Side-chain changes in a nanobody against a DUF4865 protein

The target is a bacterial DUF4865 domain-containing protein.

Target sequence: MHAQIITYQLNDISQAEYLKQMVEPDAPILANVKGLISKVWLADKEKNAYGGFYLWESKTAMDEFMHSDLVKAVVSRPFVKNVSSADYEVNEKASLITRGLK

Starting nanobody, numbered sequentially along the chain: EVQLVESGGGVVQPGGSLRLSCAASGFTFSGSAMYWYRQAAGIERELIASILRDGRAEYVDSVKGRFTISRDNSENTMYLQMNSLRAEDTGLYYCTAKEILVSGDRLTVNDNYWGQGTLVTVSS

Predicted structure:
């Protein structure tokens, strides 16, 4: 099991257009990504910081996603800037105790 | 060093055509998304066309059907074919790139590669 945080900034797009052009169409697509357990969508309008916390079945599933045409298309959007990604192994025992896993 | 060099701008009459080029070096062109922006006097730069790594293109409404963006990965060059030019198309045309690198399990996006622009003037 593997965890990932992806962050980015928005440039030259309103919140309404960001939701309409990216969040709303991409969420159902991401729901069907192989090996994705969950994604929590993150937003901080004041800091211009957006992204997601991803929980993956495996690092291999995450790596396949990161090499996918889907990710490449998402980051190619002109309003998406300063994309950053970090990933971590999951301490499964501790995470079950705090209900971070099911 | 990263370089983007626009060329092909000039003076043309309304209804005319121009073909802009953007020659790229110093980054992985085939792994990059490419964009054309234009700036008229006293206005912020505006996106007019984009082309993905695989050649898929998108346009703003004001240029759809008149402009065609294309790329030649073997020549590290992006093009903008501009047809049926109008006075409102006058401006400085910039190319820009977003380099997308995937190495192992890491994705890196390098933004902010800009050319110096090429001037397009549409006048009778």
């Amino acid at each position: 099991m593997h965890a990932q945080i992806i962050t980015y900034q928005l440039n030259d797009i309103s919140q309404a257009e960001y939701l309409k052009q990216m969040v709303e169409p991409d969420a159902p697509i991401l729901a069907n990504v192989k090996g994705l357990i969950s994604k929590v969508w993150l937003a901080d309008k004041e800091k211009n910081a957006y992204g997601g916390f991803y929980l993956w079945e495996s690092k291999t599933a995450m790596d396949e996603f990161m090499h996918s045409d889907l990710v490449k298309a998402v980051v190619s959007r002109p309003f998406v800037k300063n994309v950053s990604s970090a990933d971590y192994e999951v301490n499964e025992k501790a995470s079950l105790i705090t209900r971070g896993l099911k | 060093e990263v370089q983007l060099v626009e060329s092909g701008g000039g003076v043309v009459q309304p209804g005319g055509s121009l073909r802009l080029s953007c020659a790229a070096s110093g980054f992985t062109f085939s792994g990059s998304a490419m964009y054309w922006y234009r700036q008229a006097a006293g206005i912020e730069r505006e996106l007019i066309a984009s082309i993905l790594r695989d050649g898929r293109a998108e346009y703003v409404d004001s240029v759809k059907g008149r402009f065609t963006i294309s790329r030649d990965n073997s020549e590290n060059t992006m093009y903008l074919q501009m047809n049926s030019l109008r006075a409102e198309d006058t401006g400085l045309y910039y190319c820009t790139a977003k380099e997308i690198l995937v190495s192992g399990d890491r994705l890196t996006v390098n933004d902010n590669y800009w050319g110096q622009g090429t001037l397009v003037t549409v006048s009778s």

All structures here are computed rather than measured, so read every effect on binding as a prediction.

1. The first variant is Y35Q/I100H/D111T. In the nanobody's CDR1, Tyr35 hydrogen-bonds to the backbone of target Ser76 and rests against Pro78. In CDR3, Ile100 touches target Val75 and Ser76, while Asp111 lies against target Lys81 and hydrogen-bonds to the backbone of Asn82. The variant ranks far worse than the starting design, which remains the reference, the design to beat. The calculation cannot place this nanobody reliably, so its new contacts are unknown. Disrupted hydrogen bonding is a plausible cause, but no single change can take the blame.

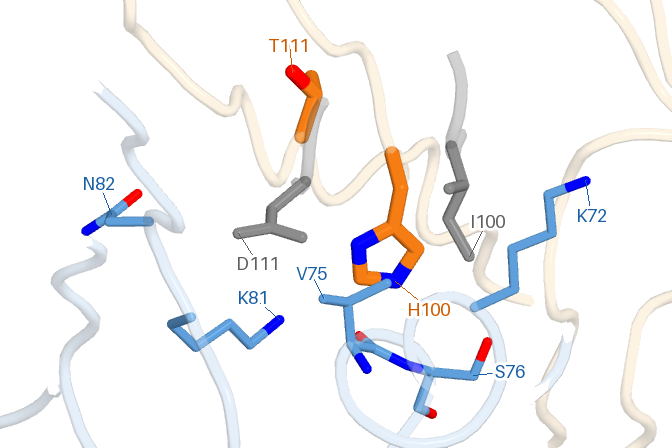
I100H/D111T near target Val75, Ser76, Lys81 and Asn82, with the variant laid onto the earlier pose, old side chains in gray, new ones in orange and target residues in blue. The close-ups each come from a single predicted structure, whose polar contacts are dashed; the discussion ignores those that don't recur across predictions.

2. R53M replaces a CDR2 arginine that lies against target Lys72, putting positive charges close together. Predicted affinity rises, and the variant becomes the reference. Met53 still touches the lysine but carries no charge. The likely benefit is relief from repulsion, with a flexible, nonpolar side chain that suits the hydrocarbon stretch of lysine.

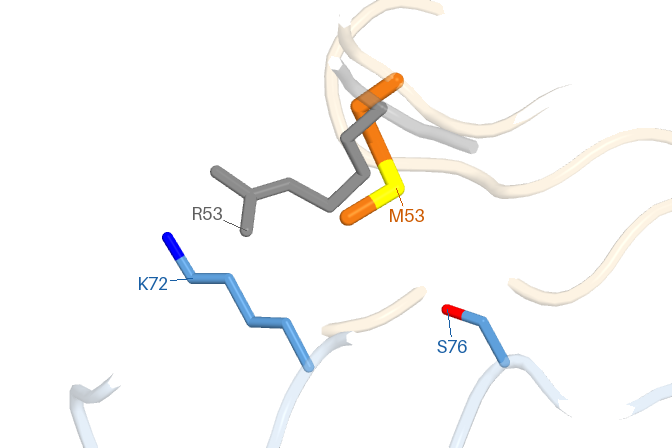
R53M beside target Lys72 and Ser76.

3. Y35F/D105N/V109M removes the hydroxyl from Tyr35, the hydrogen-bond partner of target Ser76, and alters CDR3. There, Asp105 forms a salt bridge with target Lys59 while sitting near the target's acidic Asp63 and Asp87, and Val109 nestles against target Val75 and Val83. The calculation strongly disfavors this combination, and it is dropped. No dependable binding pose emerges. Phenylalanine cannot make tyrosine's hydrogen bond, and methionine may be too long for the valine's place, but these effects cannot be separated from the loss of charge at 105.

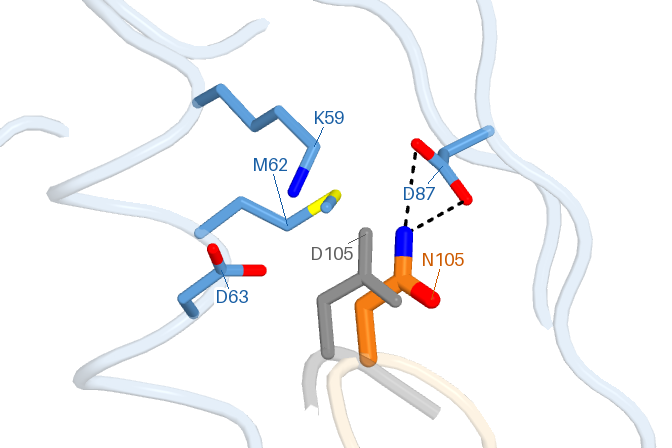
D105N among target Lys59, Met62, Asp63 and Asp87.

4. Next comes A33G/D111R/N112D. Ala33 in CDR1 touches target Ser76, Asp111 engages target Lys81 and Asn82, and its neighbor Asn112 only grazes that same pair. Predicted affinity falls sharply, so the reference stands. The modeled placement is too uncertain to read contacts from. An arginine at 111 would bring positive charge up to target Lys81, which makes it a reasonable suspect, although the other changes may contribute.

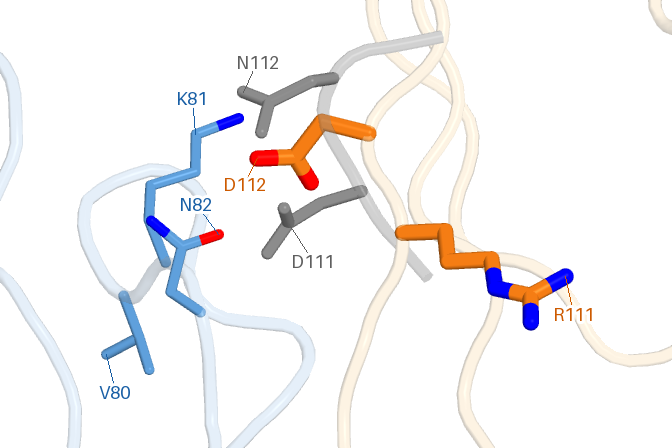
D111R/N112D near target Val80, Lys81 and Asn82, with the variant laid onto the earlier pose.

5. G31E/L52Y enlarges two residues. Gly31 in CDR1 has no consistent contact with the target, and Leu52 in CDR2 just brushes target Ser76. Together the changes are predicted to boost binding, and both enter the reference. Tyr52 now sits against Ser76, while Glu31 lightly touches target Lys72. The broad aromatic ring may cover the surface better, and the acid may add some attraction to the lysine, but neither change is tested alone.

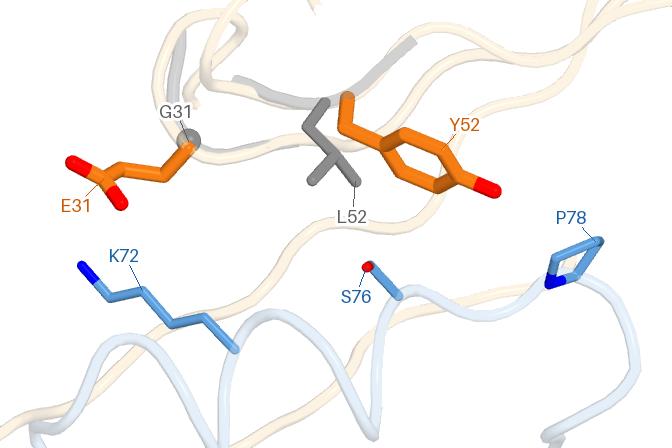
G31E/L52Y with target Lys72, Ser76 and Pro78.

6. Y52G/I100V/D105G shortens three side chains: Tyr52 on target Ser76, Ile100 on target Val75 and Ser76, and Asp105, which pairs with target Lys59 close to Asp63. The variant ranks about the same as the reference and is not adopted. Gly52 loses steady contact, Val100 keeps only Val75, and Gly105 skims the target helix at Met62, Asp63, Met66 and His67. Nearby, nanobody Val102 gains contact with Met66, and the backbone of nanobody Gly104 switches its hydrogen bond from target His67 to Lys59. Gains along this helix may offset the packing lost at Ser76.

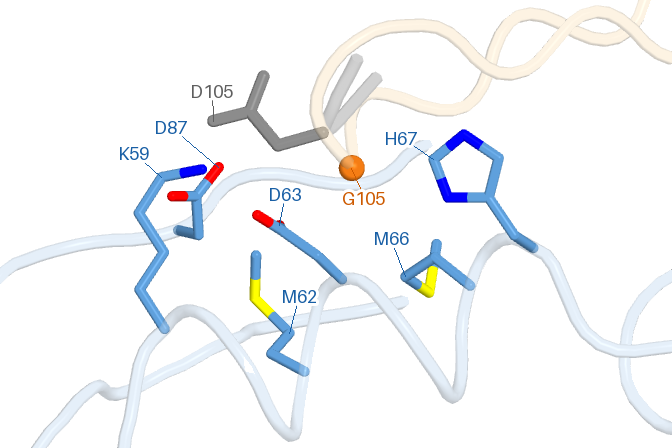
D105G with target Lys59, Met62, Asp63, Met66, His67 and Asp87.

7. S103R/G104R/D105G rewrites a short stretch of CDR3. Ser103 has no regular partner, the Gly104 backbone hydrogen-bonds to target His67, and Asp105 sits near both target Lys59 and Asp63. The calculation favors this variant, making it the new reference. The backbone bond to His67 now comes from Gly105, and nanobody Val102 gains contact with target Met66. The arginines make only glancing contacts, Arg103 with His67 and Arg104 with Lys59, Asp63 and His67. Both variants containing D105G gain the Met66 contact, suggesting that glycine lets the loop settle against the helix. Removing an acid near Asp63 may also compensate for the lost salt bridge, but the credit belongs to the whole set.

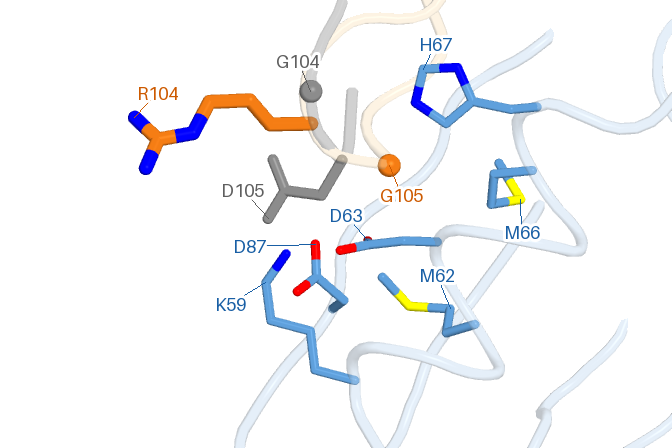
G104R/D105G with target Lys59, Asp63, Met66 and His67.

8. Y52K puts a lysine in place of the CDR2 tyrosine that rests on target Ser76. The change is predicted to diminish binding, and Tyr52 stays. Lys52 still reaches Ser76, so the contacts alone do not explain the result. Since glycine was tolerated here alongside other changes, the cost may come from the added positive charge as well as from the missing ring.

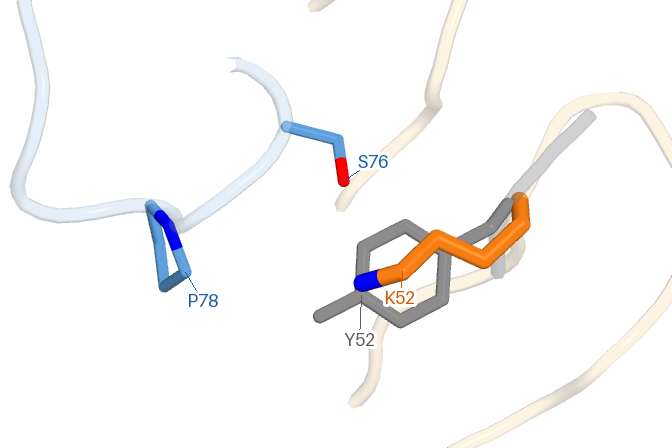
Y52K next to target Ser76 and Pro78.

9. Y35L/S50T/L107I involves all three CDRs. Tyr35 contacts target Ser76 and Pro78, Ser50 lies just within reach of Pro78, and Leu107 leans on target Met66. This variant ranks worse and is set aside. Leu35 and Thr50 both sit against Pro78, while Ile107 keeps Met66 and adds contact with target Val75 and a backbone hydrogen bond to target Ser85. However, hydrogen bonds disappear between nanobody position 35 and the Ser76 backbone, nanobody Lys98 and the target's Arg77 backbone, and nanobody Gly105 and target His67. The new contacts apparently do not make up for those losses.

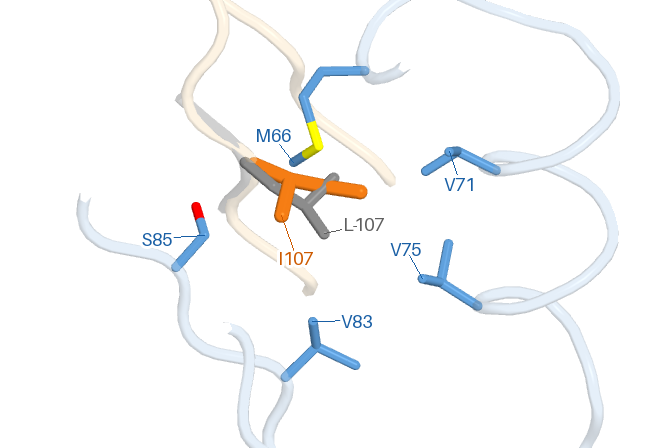
L107I among target Met66, Val71, Val75, Val83 and Ser85.

10. S50H/M53E changes CDR2, where Ser50 has a faint contact with target Pro78 and Met53 lies along target Lys72. The pair is predicted to destabilize the complex, leaving the reference unchanged. Glu53 does form a salt bridge with Lys72, while His50 only brushes target Ser76 and Pro78. The charge pair may not repay the cost of shedding water and giving up methionine's packing, or the bulkier histidine may be the problem.

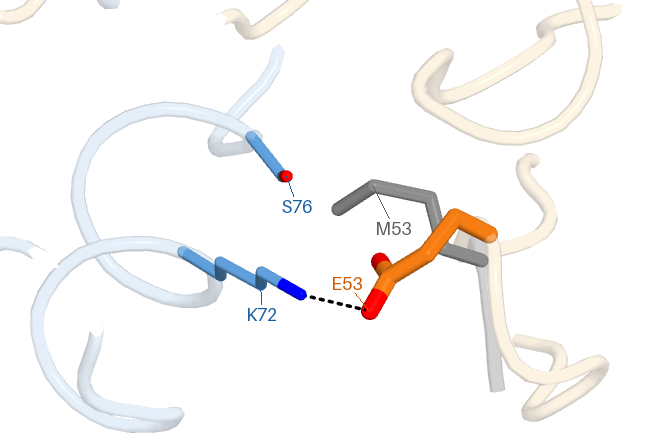
M53E beside target Lys72 and Ser76.

11. D111T now appears alone, replacing the CDR3 aspartate that touches target Lys81 and hydrogen-bonds to the backbone of Asn82. Predicted affinity falls steeply, and Asp111 is retained. Thr111 makes no lasting contact with the target. A carboxylate probably suits this site because it can accept a backbone hydrogen bond while complementing the nearby lysine, a combination that neutral, branched threonine cannot offer. Losing Asp111 could therefore account for much of the outcome in variants 1 and 4.

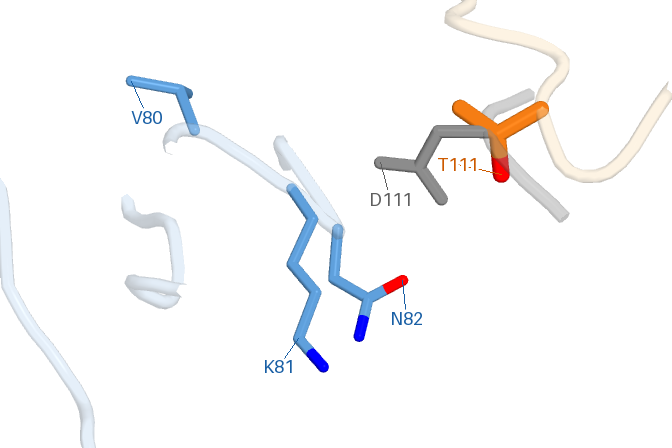
D111T near target Val80, Lys81 and Asn82.

12. V109L adds a carbon to the CDR3 side chain that meets target Val75 and Val83. The calculation disfavors it, so Val109 remains. Leu109 touches the same valines, and nanobody Leu107 even gains contact with Val75, leaving no obvious explanation in the contacts. Compact, beta-branched valine may simply fit the space or support the loop better, which would also agree with the outcome of variant 3, where methionine stood here.

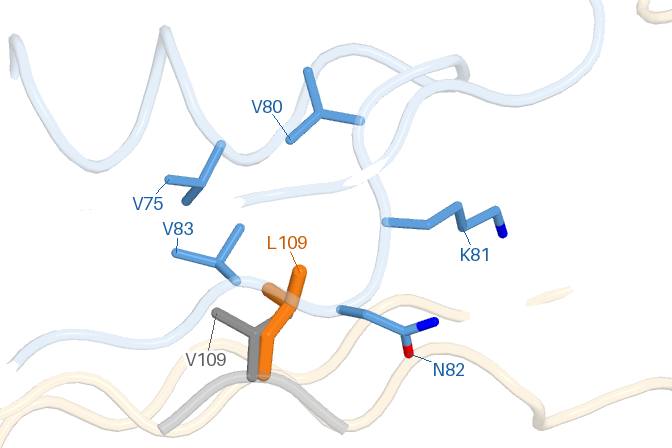
V109L with target Val75, Val80, Lys81, Asn82 and Val83.

13. Y52H/V102L places a smaller, more polar ring where Tyr52 meets target Ser76, and a longer side chain where Val102 meets target Met66 and His67. The variant ranks far worse, and neither change is kept. The modeling does not settle on a trustworthy arrangement of the complex. Because variant 6 tolerated complete removal of the side chain at 52, crowding by Leu102 is a tempting explanation, but histidine cannot be ruled out.

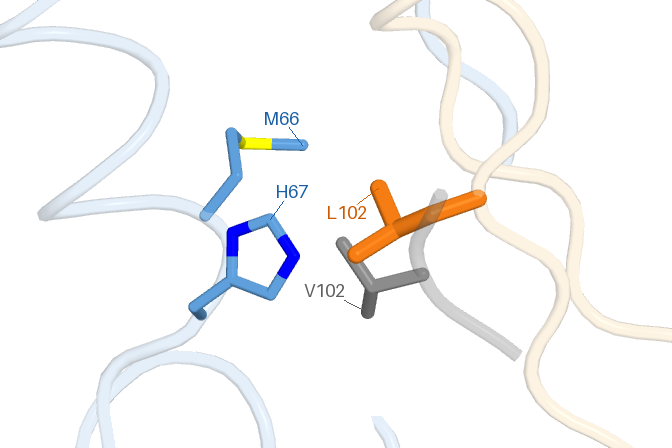
V102L beside target Met66 and His67.

14. R106K exchanges one positive residue for another at a CDR3 position with no persistent target contact. Predicted affinity is essentially unchanged, and the reference keeps Arg106. Lys106 makes only marginal contact with target Ser85. A swap that preserves charge at the edge of the interface probably alters little that matters.

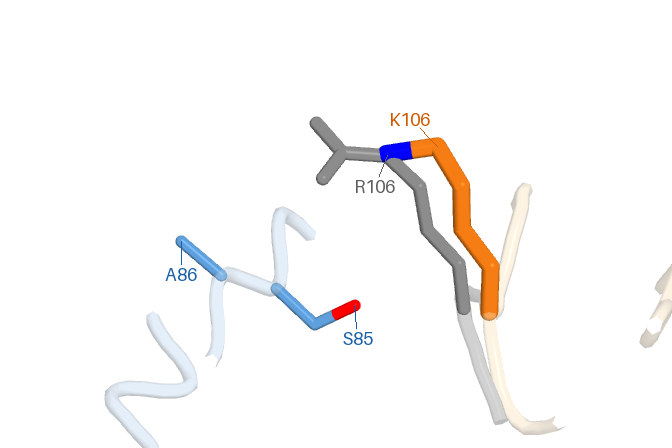
R106K near target Ser85 and Ala86.

15. G105K/R106W gives a long side chain to Gly105, whose backbone hydrogen-bonds to target His67, and replaces the unengaged Arg106 with tryptophan. The combination is predicted to diminish binding greatly and is discarded. Neither new residue holds a steady contact, the His67 bond is gone, and nanobody Val102 loses target Met66. This fits the idea that glycine at 105 lets the loop lie close to the helix, though the bulky tryptophan could also disturb it.

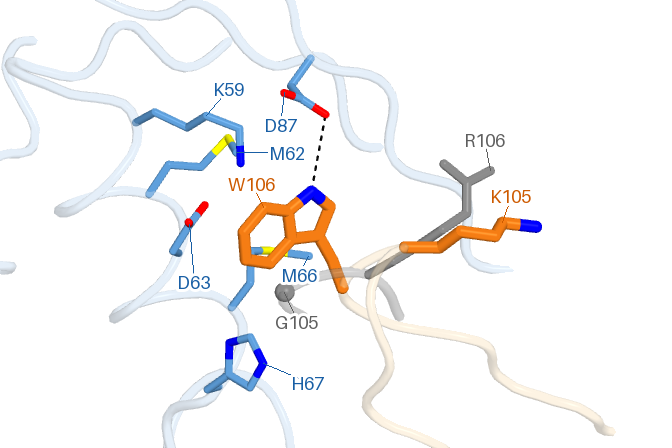
G105K/R106W near target Lys59, Asp63, Met66 and His67, with the earlier nanobody laid onto the new pose.

16. I100L moves the branch point of the CDR3 side chain that covers target Val75 and Ser76. The variant ranks worse, so Ile100 stays. Leu100 keeps Val75 but trades Ser76 for target Lys72, and nanobody Met53 loses its own contact with that lysine. Leucine and isoleucine are the same size, so shape is the likely cause, with one side chain disturbing its neighbor's packing.

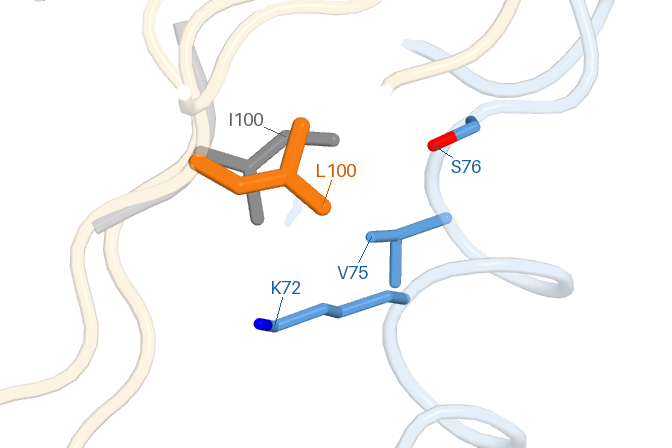
I100L with target Lys72, Val75 and Ser76.

The best design overall is variant 7, which carries G31E/L52Y/R53M/S103R/G104R/D105G. It ranks far better than the start, and its interface is predicted with moderate confidence.

Final sequence: EVQLVESGGGVVQPGGSLRLSCAASGFTFSESAMYWYRQAAGIERELIASIYMDGRAEYVDSVKGRFTISRDNSENTMYLQMNSLRAEDTGLYYCTAKEILVRRGRLTVNDNYWGQGTLVTVSS

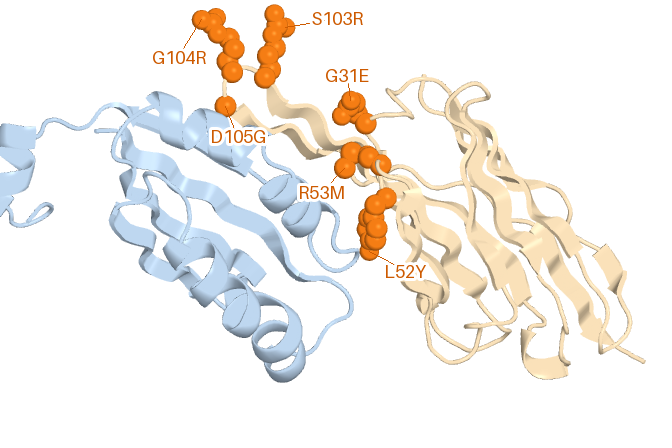
The whole final complex, with the target in pale blue, the nanobody in pale orange and side chains that differ from the start as orange spheres.

Against this target, the predictions favor a binder that hydrogen-bonds to the backbone from Val75 to Asn82. Nanobody Tyr35 reaches target Ser76, Lys98 reaches target Val75, Arg77 and Val80, and Asp111 reaches target Asn82. The case for aspartate at 111 is the clearest, since Tyr35 is only changed in combinations and Lys98 is never varied.

Around those bonds, the predictions favor nonpolar and aromatic side chains of particular shapes. Beta-branched Ile100 and Val109 sit on target Val75, uncharged Met53 lies along target Lys72, and Tyr52 covers target Ser76. Framework Leu47 meets target Pro78, while Val102 and Leu107 meet target Met66, in a loop where Gly105 bonds to target His67. Nanobody position 106 accepts either arginine or lysine.

The calculations argue against lysine at nanobody position 52, arginine at 53, leucine at 100 or 109, and the loss of Asp111. Less directly, they also disfavor replacing Tyr35 or adding bulk at 102 and 105. An extra contact or salt bridge does not guarantee higher predicted affinity, especially when existing hydrogen bonds or packing are given up along the way.